The target is ATP-dependent (S)-NAD(P)H-hydrate dehydratase from Phytophthora.

Target sequence: MSARSLVSRLIPPLAGHSHKGQQGRVGVVGGSFEYTGAPYYAGISSLKTGADLCHLFCVEEAAVPIKSYSPELIVHPLLRSDAALARCEESQRSEILAEAVERIAQVLPRLDSLVIGPGLGRDASVQEIARKVIAKAREANLPLVLDGDALYLVSVDPDTVKGYRNAILTPNAMEYARLCATTRLVASIDVAQAAKIPPAQLSEALGFPVVIQKGGVDTFSDGKNSTEAYFSYRARSMLIQ

Starting minibinder: GRSRRERRRRRRRIYREFMRRLREVKERRTENTKKILLEILAEARRALADEDPEAQGVFIVFLARAIPILRSS

Predicted starting complex, target first:
Amino acid sequence: MSARSLVSRLIPPLAGHSHKGQQGRVGVVGGSFEYTGAPYYAGISSLKTGADLCHLFCVEEAAVPIKSYSPELIVHPLLRSDAALARCEESQRSEILAEAVERIAQVLPRLDSLVIGPGLGRDASVQEIARKVIAKAREANLPLVLDGDALYLVSVDPDTVKGYRNAILTPNAMEYARLCATTRLVASIDVAQAAKIPPAQLSEALGFPVVIQKGGVDTFSDGKNSTEAYFSYRARSMLIQ
Amino acid sequence: GRSRRERRRRRRRIYREFMRRLREVKERRTENTKKILLEILAEARRALADEDPEAQGVFIVFLARAIPILRSS
């Protein structure tokens, strides 16, 4: 048996098939198990796209629970929380965070896109890792979806995403209000006033990422084109998470 | 249970259909391609929208794979 033949047997059964851009590999940065992330990852796992490997980057304590609910995911417990770093000196903390970012960055070339935010939380160390991973993904021109607490991160530091057209932002009403306030489209964080701002204006203010304004009616815009999707009341509850 | 398995199977079929539609639009690029792609995203959102957070996971993966197509036009 030739070495090439043996390697073919060890690779997952993708017909030559590893034409792989057709199916796309997705990374997800998020993974505090204590939040709504677990059903989200189970949904991704249920696609059963073995050839479309999905990589989840989470805090260590979430790894086993996530694997229990989401067996199709490749889990990387590389995020570090403030609690995990509580006993570290400042120079150790910086080095640990930089190592986490570097290990995640080593996986990025295997991905076709990256999702950041679902189940992420607002832990300062986790948010710092996410911010630096966004920067690494931008350097690699890796497509990004920013959801959940990644949008909180953007609302604190919009330069994180500004000008990156290779991104989709999926704000709910409060996240949208924060983004509109940060970009000065409204004077303060006010959901009712922000709802009056067309997502095309927010997209333009951020340098033309796609914005999906979630609500009773979702509005999709790339800054130049817009369209709408209508939902029932029940679907709106799911979007608020 | 069995009801959950059936919902997941339905979502896989919907996901695959919308992925096929995205690839077809990419192959046939026209000056309206970006608008058509946004409409496909909106239709996929409607087809996958429900109160189930698992459906949100399926939709976000669909979005993640749509970006390269949306931006290459």
């Amino acid at each position: 048996m030739s070495a090439r033949s043996l390697v073919s047997r060890l690779i997952p059964p993708l017909a030559g098939h590893s034409h792989k851009g057709q199916q796309g590999r997705v990374g997800v940065v998020g993974g505090s198990f204590e939040y709504t992330g677990a059903p989200y990852y189970a949904g991704i796992s249920s696609l059963k796209t073995g050839a479309d490997l999905c990589h989840l980057f989470c805090v260590e304590e979430a790894a086993v629970p996530i694997k229990s609910y989401s067996p199709e995911l490749i889990v990387h417990p590389l995020l570090r929380s403030d609690a995990a770093l509580a006993r570290c000196e400042e120079s150790q903390r910086s080095e640990i965070l930089a190592e986490a970012v570097e290990r995640i960055a080593q996986v990025l070339p295997r991905l076709d896109s990256l999702v950041i935010g679902p189940g992420l939380g607002r832990d300062a160390s986790v948010q710092e890792i996410a911010r630096k991973v966004i920067a690494k993904a931008r350097e690699a021109n890796l497509p990004l979806v920013l959801d959940g607490d990644a949008l909180y991160l953007v609302s604190v530091d919009p330069d994180t995403v500004k000008g990156y057209r290779n991104a989709i932002l999926t704000p709910n009403a409060m996240e949208y209000a924060r983004l509109c306030a940060t970009t000065r489209l409204v004077a303060s964080i006010d959901v009712a006033q922000a709802a009056k701002i067309p997502p095309a204006q927010l997209s333009e203010a951020l340098g033309f990422p796609v914005v999906i304004q979630k609500g009773g009616v979702d509005t999709f815009s790339d800054g130049k084109n817009s369209t709408e999707a209508y939902f029932s009341y029940r679907a709106r509850s799911m979007l608020i998470q | 249970g069995r009801s959950r398995r059936e919902r997941r199977r339905r979502r896989r079929r919907i996901y695959r259909e919308f992925m096929r539609r995205l690839r077809e639009v990419k192959e046939r690029r026209t000056e309206n391609t970006k608008k058509i792609l946004l409409e496909i995203l909106a239709e996929a959102r409607r087809a996958l929208a429900d109160e189930d957070p698992e459906a949100q996971g399926v939709f976000i993966v669909f979005l993640a794979r749509a970006i390269p197509i949306l931006r290459s036009s």

All structures and outcomes here are computed predictions, untested by experiment.

The first candidate makes I60V in the binder's third helix, where the isoleucine rests against the target's V115, V145 and D147. The result is a predicted loss, and the starting design remains the incumbent. Valine keeps those neighbours and adds target T170, but the binder shifts and its second helix loses contact with target N225 and T227. The smaller side chain may need a different seating to fill this spot.

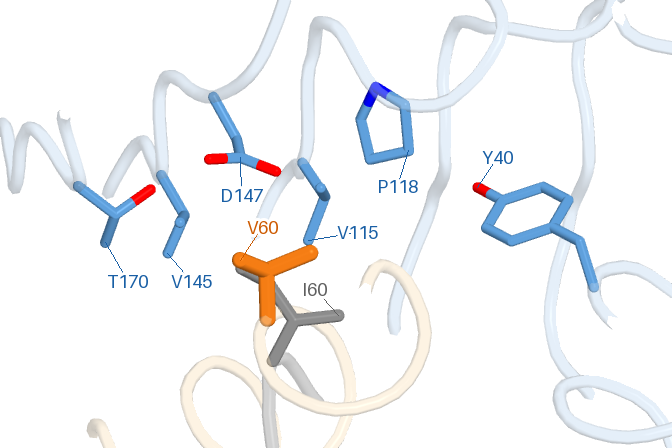
I60V near target V115, V145, D147 and T170, with the old side chain gray, the new one orange and target residues blue. Here and below, any dashes link polar atoms that lie close in one sampled model; some don't hold up in repeat predictions, and the text doesn't count them.

Next come K35Q and I67L. The binder's K35 lies against target N225, while I67 sits among target P143, L144, N166 and I168. The modelled interface improves, and both mutations carry forward. Glutamine hydrogen-bonds to the backbone of target S226, and leucine adds A167 to the old contacts. Either the polar link or a snugger hydrophobic fit could be responsible.

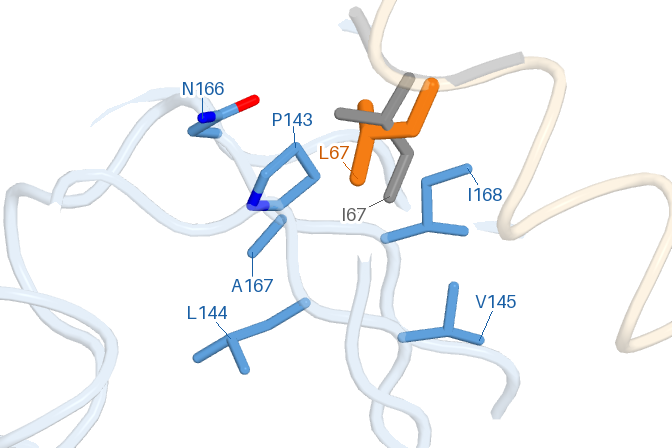
I67L among target P143, L144, N166, A167 and I168.

Y15V replaces a first-helix tyrosine that leans on target L47. This brings a predicted gain and a new incumbent. Valine still meets L47, and the binder moves so that its R65 also reaches that leucine and hydrogen-bonds to its backbone. Removing the bulky ring may allow this adjustment.

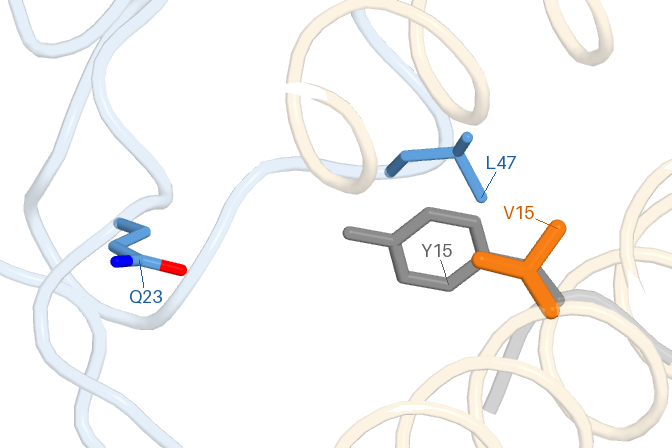
Y15V beside target Q23 and L47.

L67S puts serine in place of the leucine nestled against target P143, L144 and N166 through I168. The modelled interface deteriorates sharply, so leucine stays. Serine only grazes target S113, P143 and I168, and is probably too small and polar for this largely hydrophobic patch.

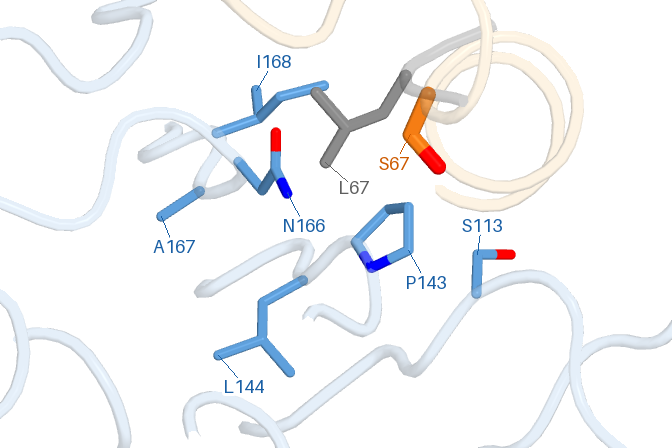
L67S with target S113, P143, N166 and I168.

Another candidate pairs R46A with F62L. In the second helix, R46 lies against target Y230 and hydrogen-bonds to its backbone; in the third, F62 just brushes target L47. Together they produce a large predicted loss. Neither replacement holds a steady target contact, and the binder shifts, breaking the bond from Q35 to target S226. This candidate alone cannot tell us which mutation does the damage.

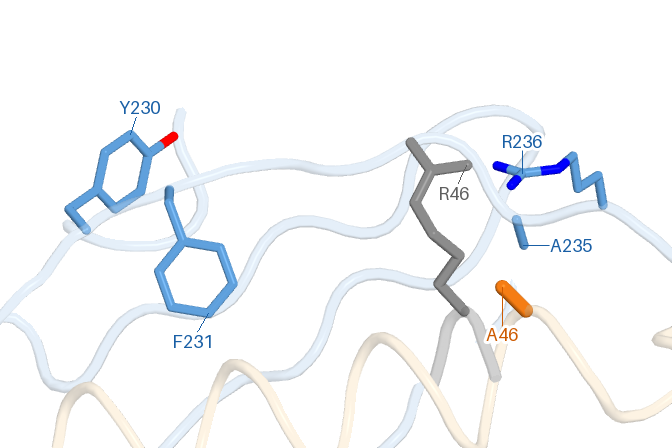
R46A near target Y230 and F231.

R46A is now combined with V61L, changing both the arginine at target Y230 and a third-helix valine seated on target I44 and L47. The predicted loss is large. Alanine hardly reaches Y230, and although leucine adds target V26, the binder's P53 and Q56 come away from target Y40. The longer side chain may push the helix out of place, though the two effects are not separated.

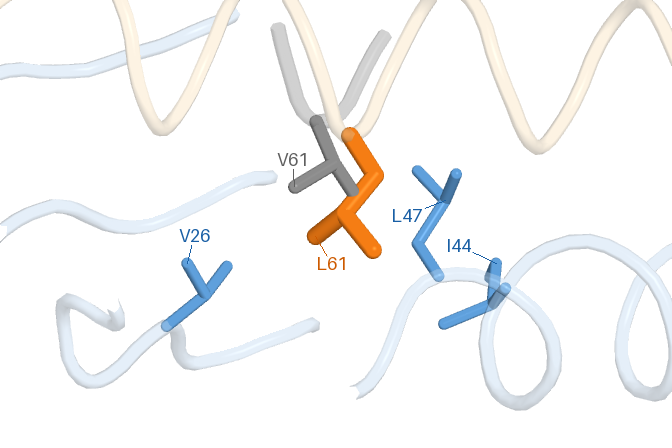
V61L against target V26, I44 and L47.

The same V61L mutation, at target I44 and L47, is then paired with R23H, at a first-helix arginine that skims target G21. The modelled interface deteriorates badly. Histidine lightly touches target Q23 and leucine retains the valine's partners, but the start of the third helix loses contacts with target Y40 and G43. Suspicion falls on V61L, which this pair shares with the previous one.

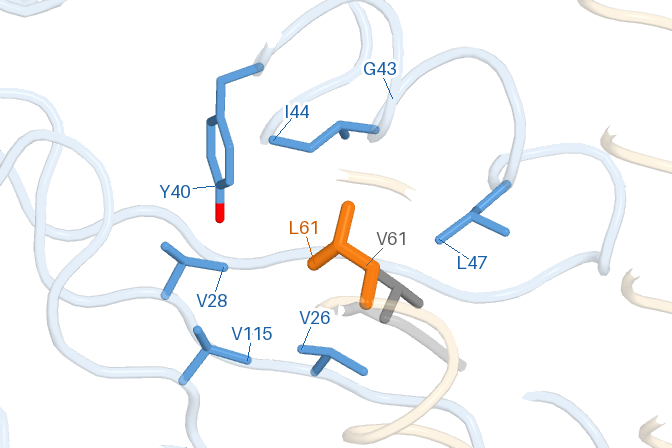
V61L with target Y40, G43, I44 and L47.

V61I tries isoleucine against target I44 and L47, alongside S73A at the binder's tail, which has no stable target contact. A large predicted loss follows. The tail stays free, while isoleucine adds target V26 and the second helix loses contacts along target N225 to T227. Extra bulk at position 61 is again a plausible cause, even with valine's branching preserved.

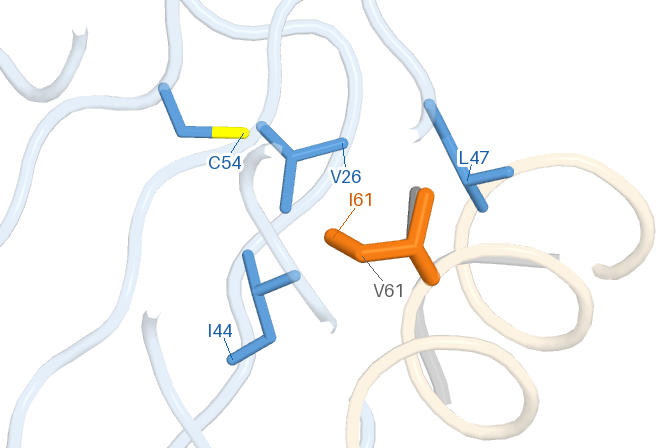
V61I among target V26, I44, L47 and C54.

V61L then appears alone, replacing the valine that meets target I44 and L47. The modelled interface deteriorates steeply, and the incumbent stands. Leucine makes only glancing contacts with target V26, V28, G43 and V115 as the binder shifts. This mutation is thus enough to cause a large loss, which suggests a site with little room for anything bigger than valine.

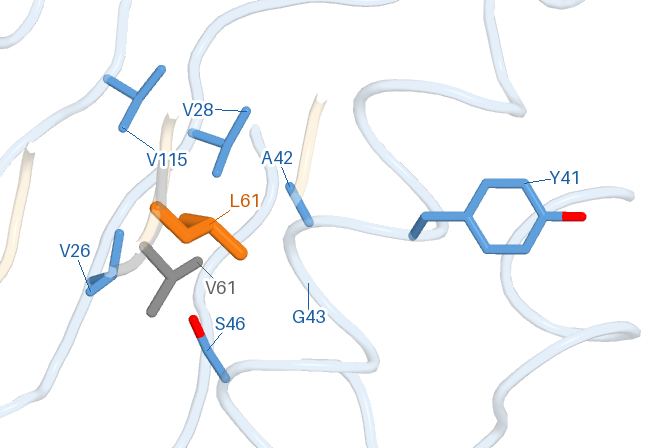
V61L near target V26, V28, G43 and V115.

V15L and L67M alter the valine on target L47 and the leucine in the patch around target P143 and I168. The prediction is essentially unchanged, so neither is kept. L15 brushes target L47 and T49, while methionine keeps most of its patch but gives up L144. Unlike serine, a flexible hydrophobic residue seems acceptable at 67, although opposing effects could be cancelling.

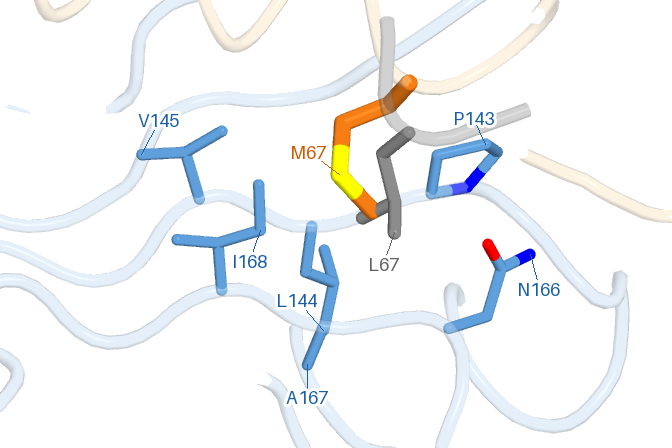
L67M among target P143, L144, N166, A167 and I168.

R65L and P68I both fall in the third helix. The arginine contacts target Q23 and L47 and hydrogen-bonds to the backbones of G24 and L47; the proline touches target Q23 and P143. This candidate suffers a large predicted loss. L65 now meets target V26, and I68 meets target D112 and S113. Leucine's side chain cannot replace the hydrogen bonds, and removing proline may also reshape the helix.

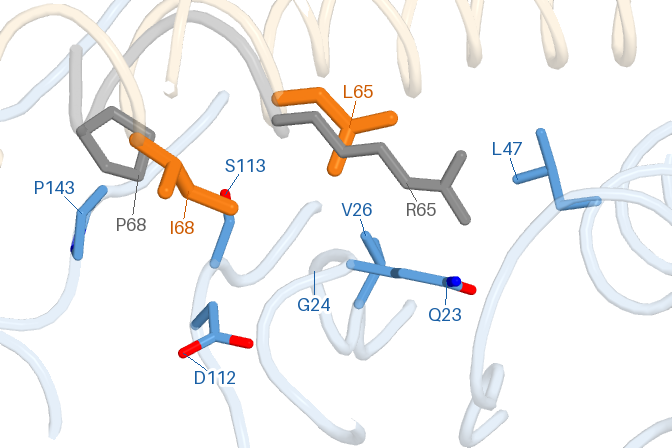
R65L and P68I with target G24, V26, L47, D112, S113 and P143.

On its own, R23H changes the arginine that skims target G21. The modelled interface holds level, and the incumbent stays. Histidine makes a similarly faint contact with target Q23, as suits a peripheral position. This supports V61L as the source of the trouble when the two were paired.

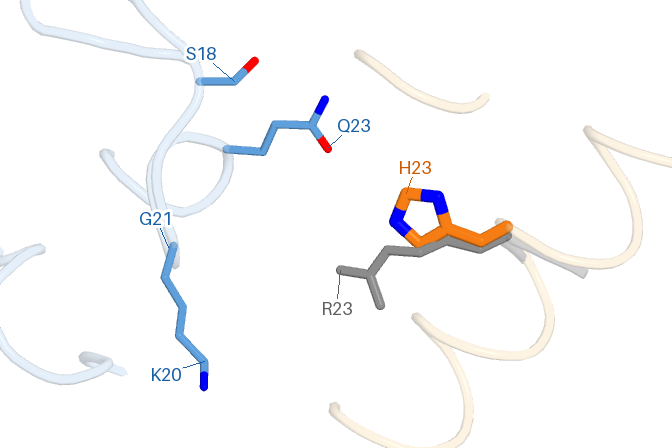
R23H near target S18, K20, G21 and Q23.

K34P and R46A come together in the second helix. The lysine lightly touches target D222 and N225, and the arginine bonds to the backbone of target Y230. The outcome is a predicted gain, and both join the incumbent. Proline and alanine only graze those same partners, while the binder's L38 picks up target D222 and V61 picks up target V26. The contacts do not clearly explain the gain. Still, the Y230 bond is dispensable here, which casts suspicion on F62L in the earlier pairing.

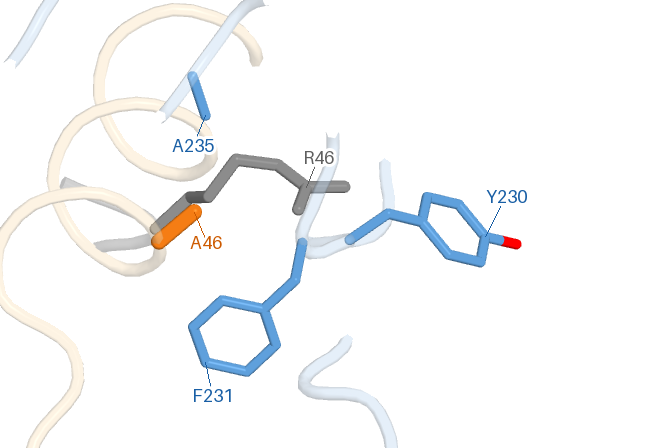
R46A beside target Y230, F231 and A235.

F59L swaps out a third-helix phenylalanine lying against target I212 and F220. The modelled interface deteriorates, and the mutation is dropped. Leucine finds no lasting contact, and the binder's R12 loses its hydrogen bond to target S46. The ring probably provides the reach and broad surface needed to meet these hydrophobic strand residues.

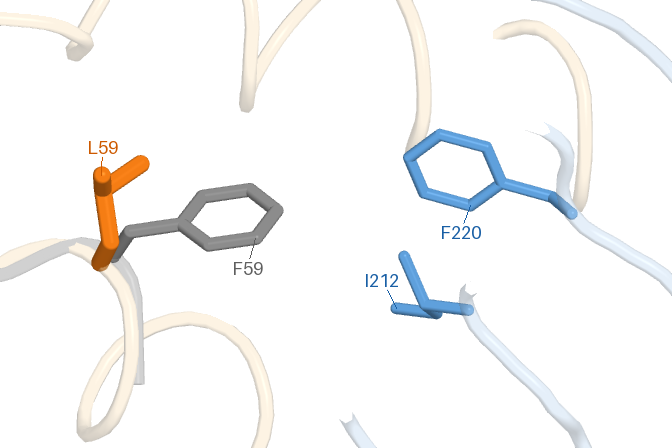
F59L opposite target I212 and F220.

F62L and L63V change neighbours in the same helix: F62 has no steady target contact in the incumbent, while L63 rests on target I168 and I212. The pair gives a large predicted loss. L62 brushes target L47 and valine keeps both partners, yet the binder shifts. Valine's shorter reach or weaker helix preference could matter, as could a role for F62 in the binder's own fold.

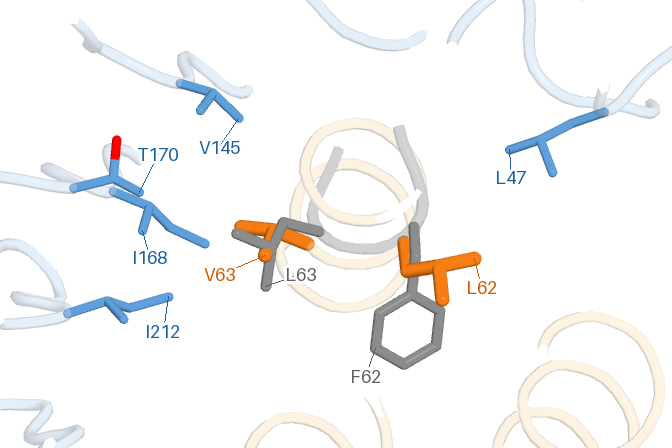
L63V and F62L with target L47, V145, I168 and I212.

R23H returns with Q56Y. Here R23 makes no stable target contact, and Q56, in the third helix, lies against target Y40. There is no clear predicted gain or loss, and neither mutation is adopted. Histidine stays clear of the target, while tyrosine contacts and hydrogen-bonds to target D147 and K214. Those bonds may merely repay the cost of taking water away from charged groups.

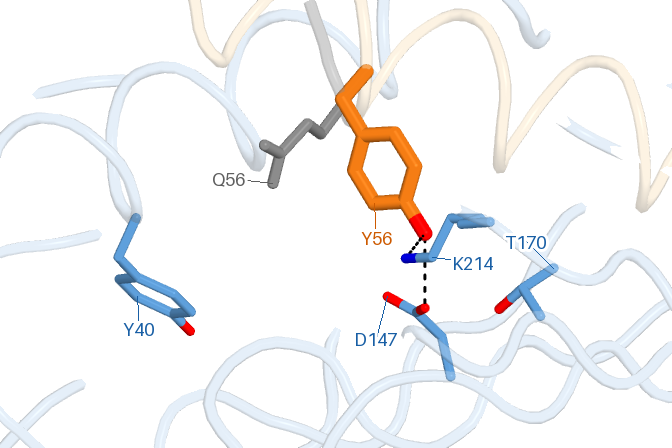
Q56Y among target Y40, D147, T170 and K214.

The best design overall is the one made by adding K34P and R46A to the earlier K35Q, I67L and Y15V. It represents a large predicted gain over the start, and its interface is modelled with confidence.

Final minibinder: GRSRRERRRRRRRIVREFMRRLREVKERRTENTPQILLEILAEARAALADEDPEAQGVFIVFLARALPILRSS

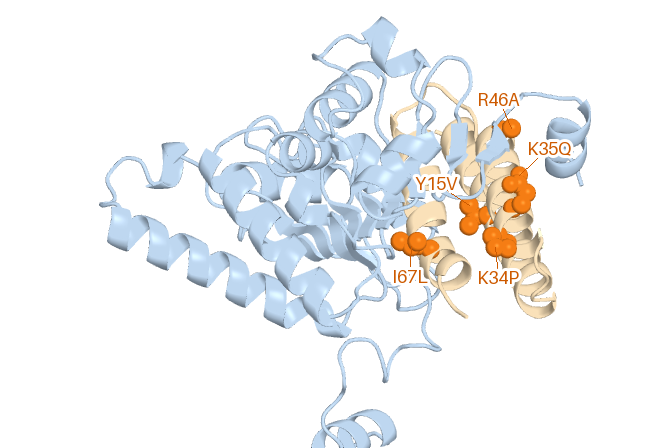
The final complex, with the target pale blue, the binder pale orange and side chains that differ from the start shown as orange spheres.

For this target, the predictions favor a third helix with closely fitted hydrophobic side chains. That means phenylalanine at binder position 59 against target I212 and F220, isoleucine at 60 against V115 and V145, and compact valine at 61 against V26, I44 and L47. Position 67 suits leucine, or perhaps methionine, beside target P143 and I168. The binder's F62, L63, P68 and backbone-bonding R65 also look worth keeping, though that evidence comes only from paired mutations.

The other helices support this core. In the favored design, a small valine at 15 meets target L47, and L41 and A42 cover target F220. Polar side chains add anchors: R12 and Q35 bond to the target backbone at S46 and S226, and R45 forms a salt bridge with target D218. Binder position 23 tolerates histidine, and proline at 34 with alanine at 46 is favored as a pair.

The predictions argue against enlarging position 61, shrinking 59 or 60, or putting a small polar residue at 67. They also caution against judging a mutation by its new contacts alone, since these can come at the expense of contacts elsewhere on the binder.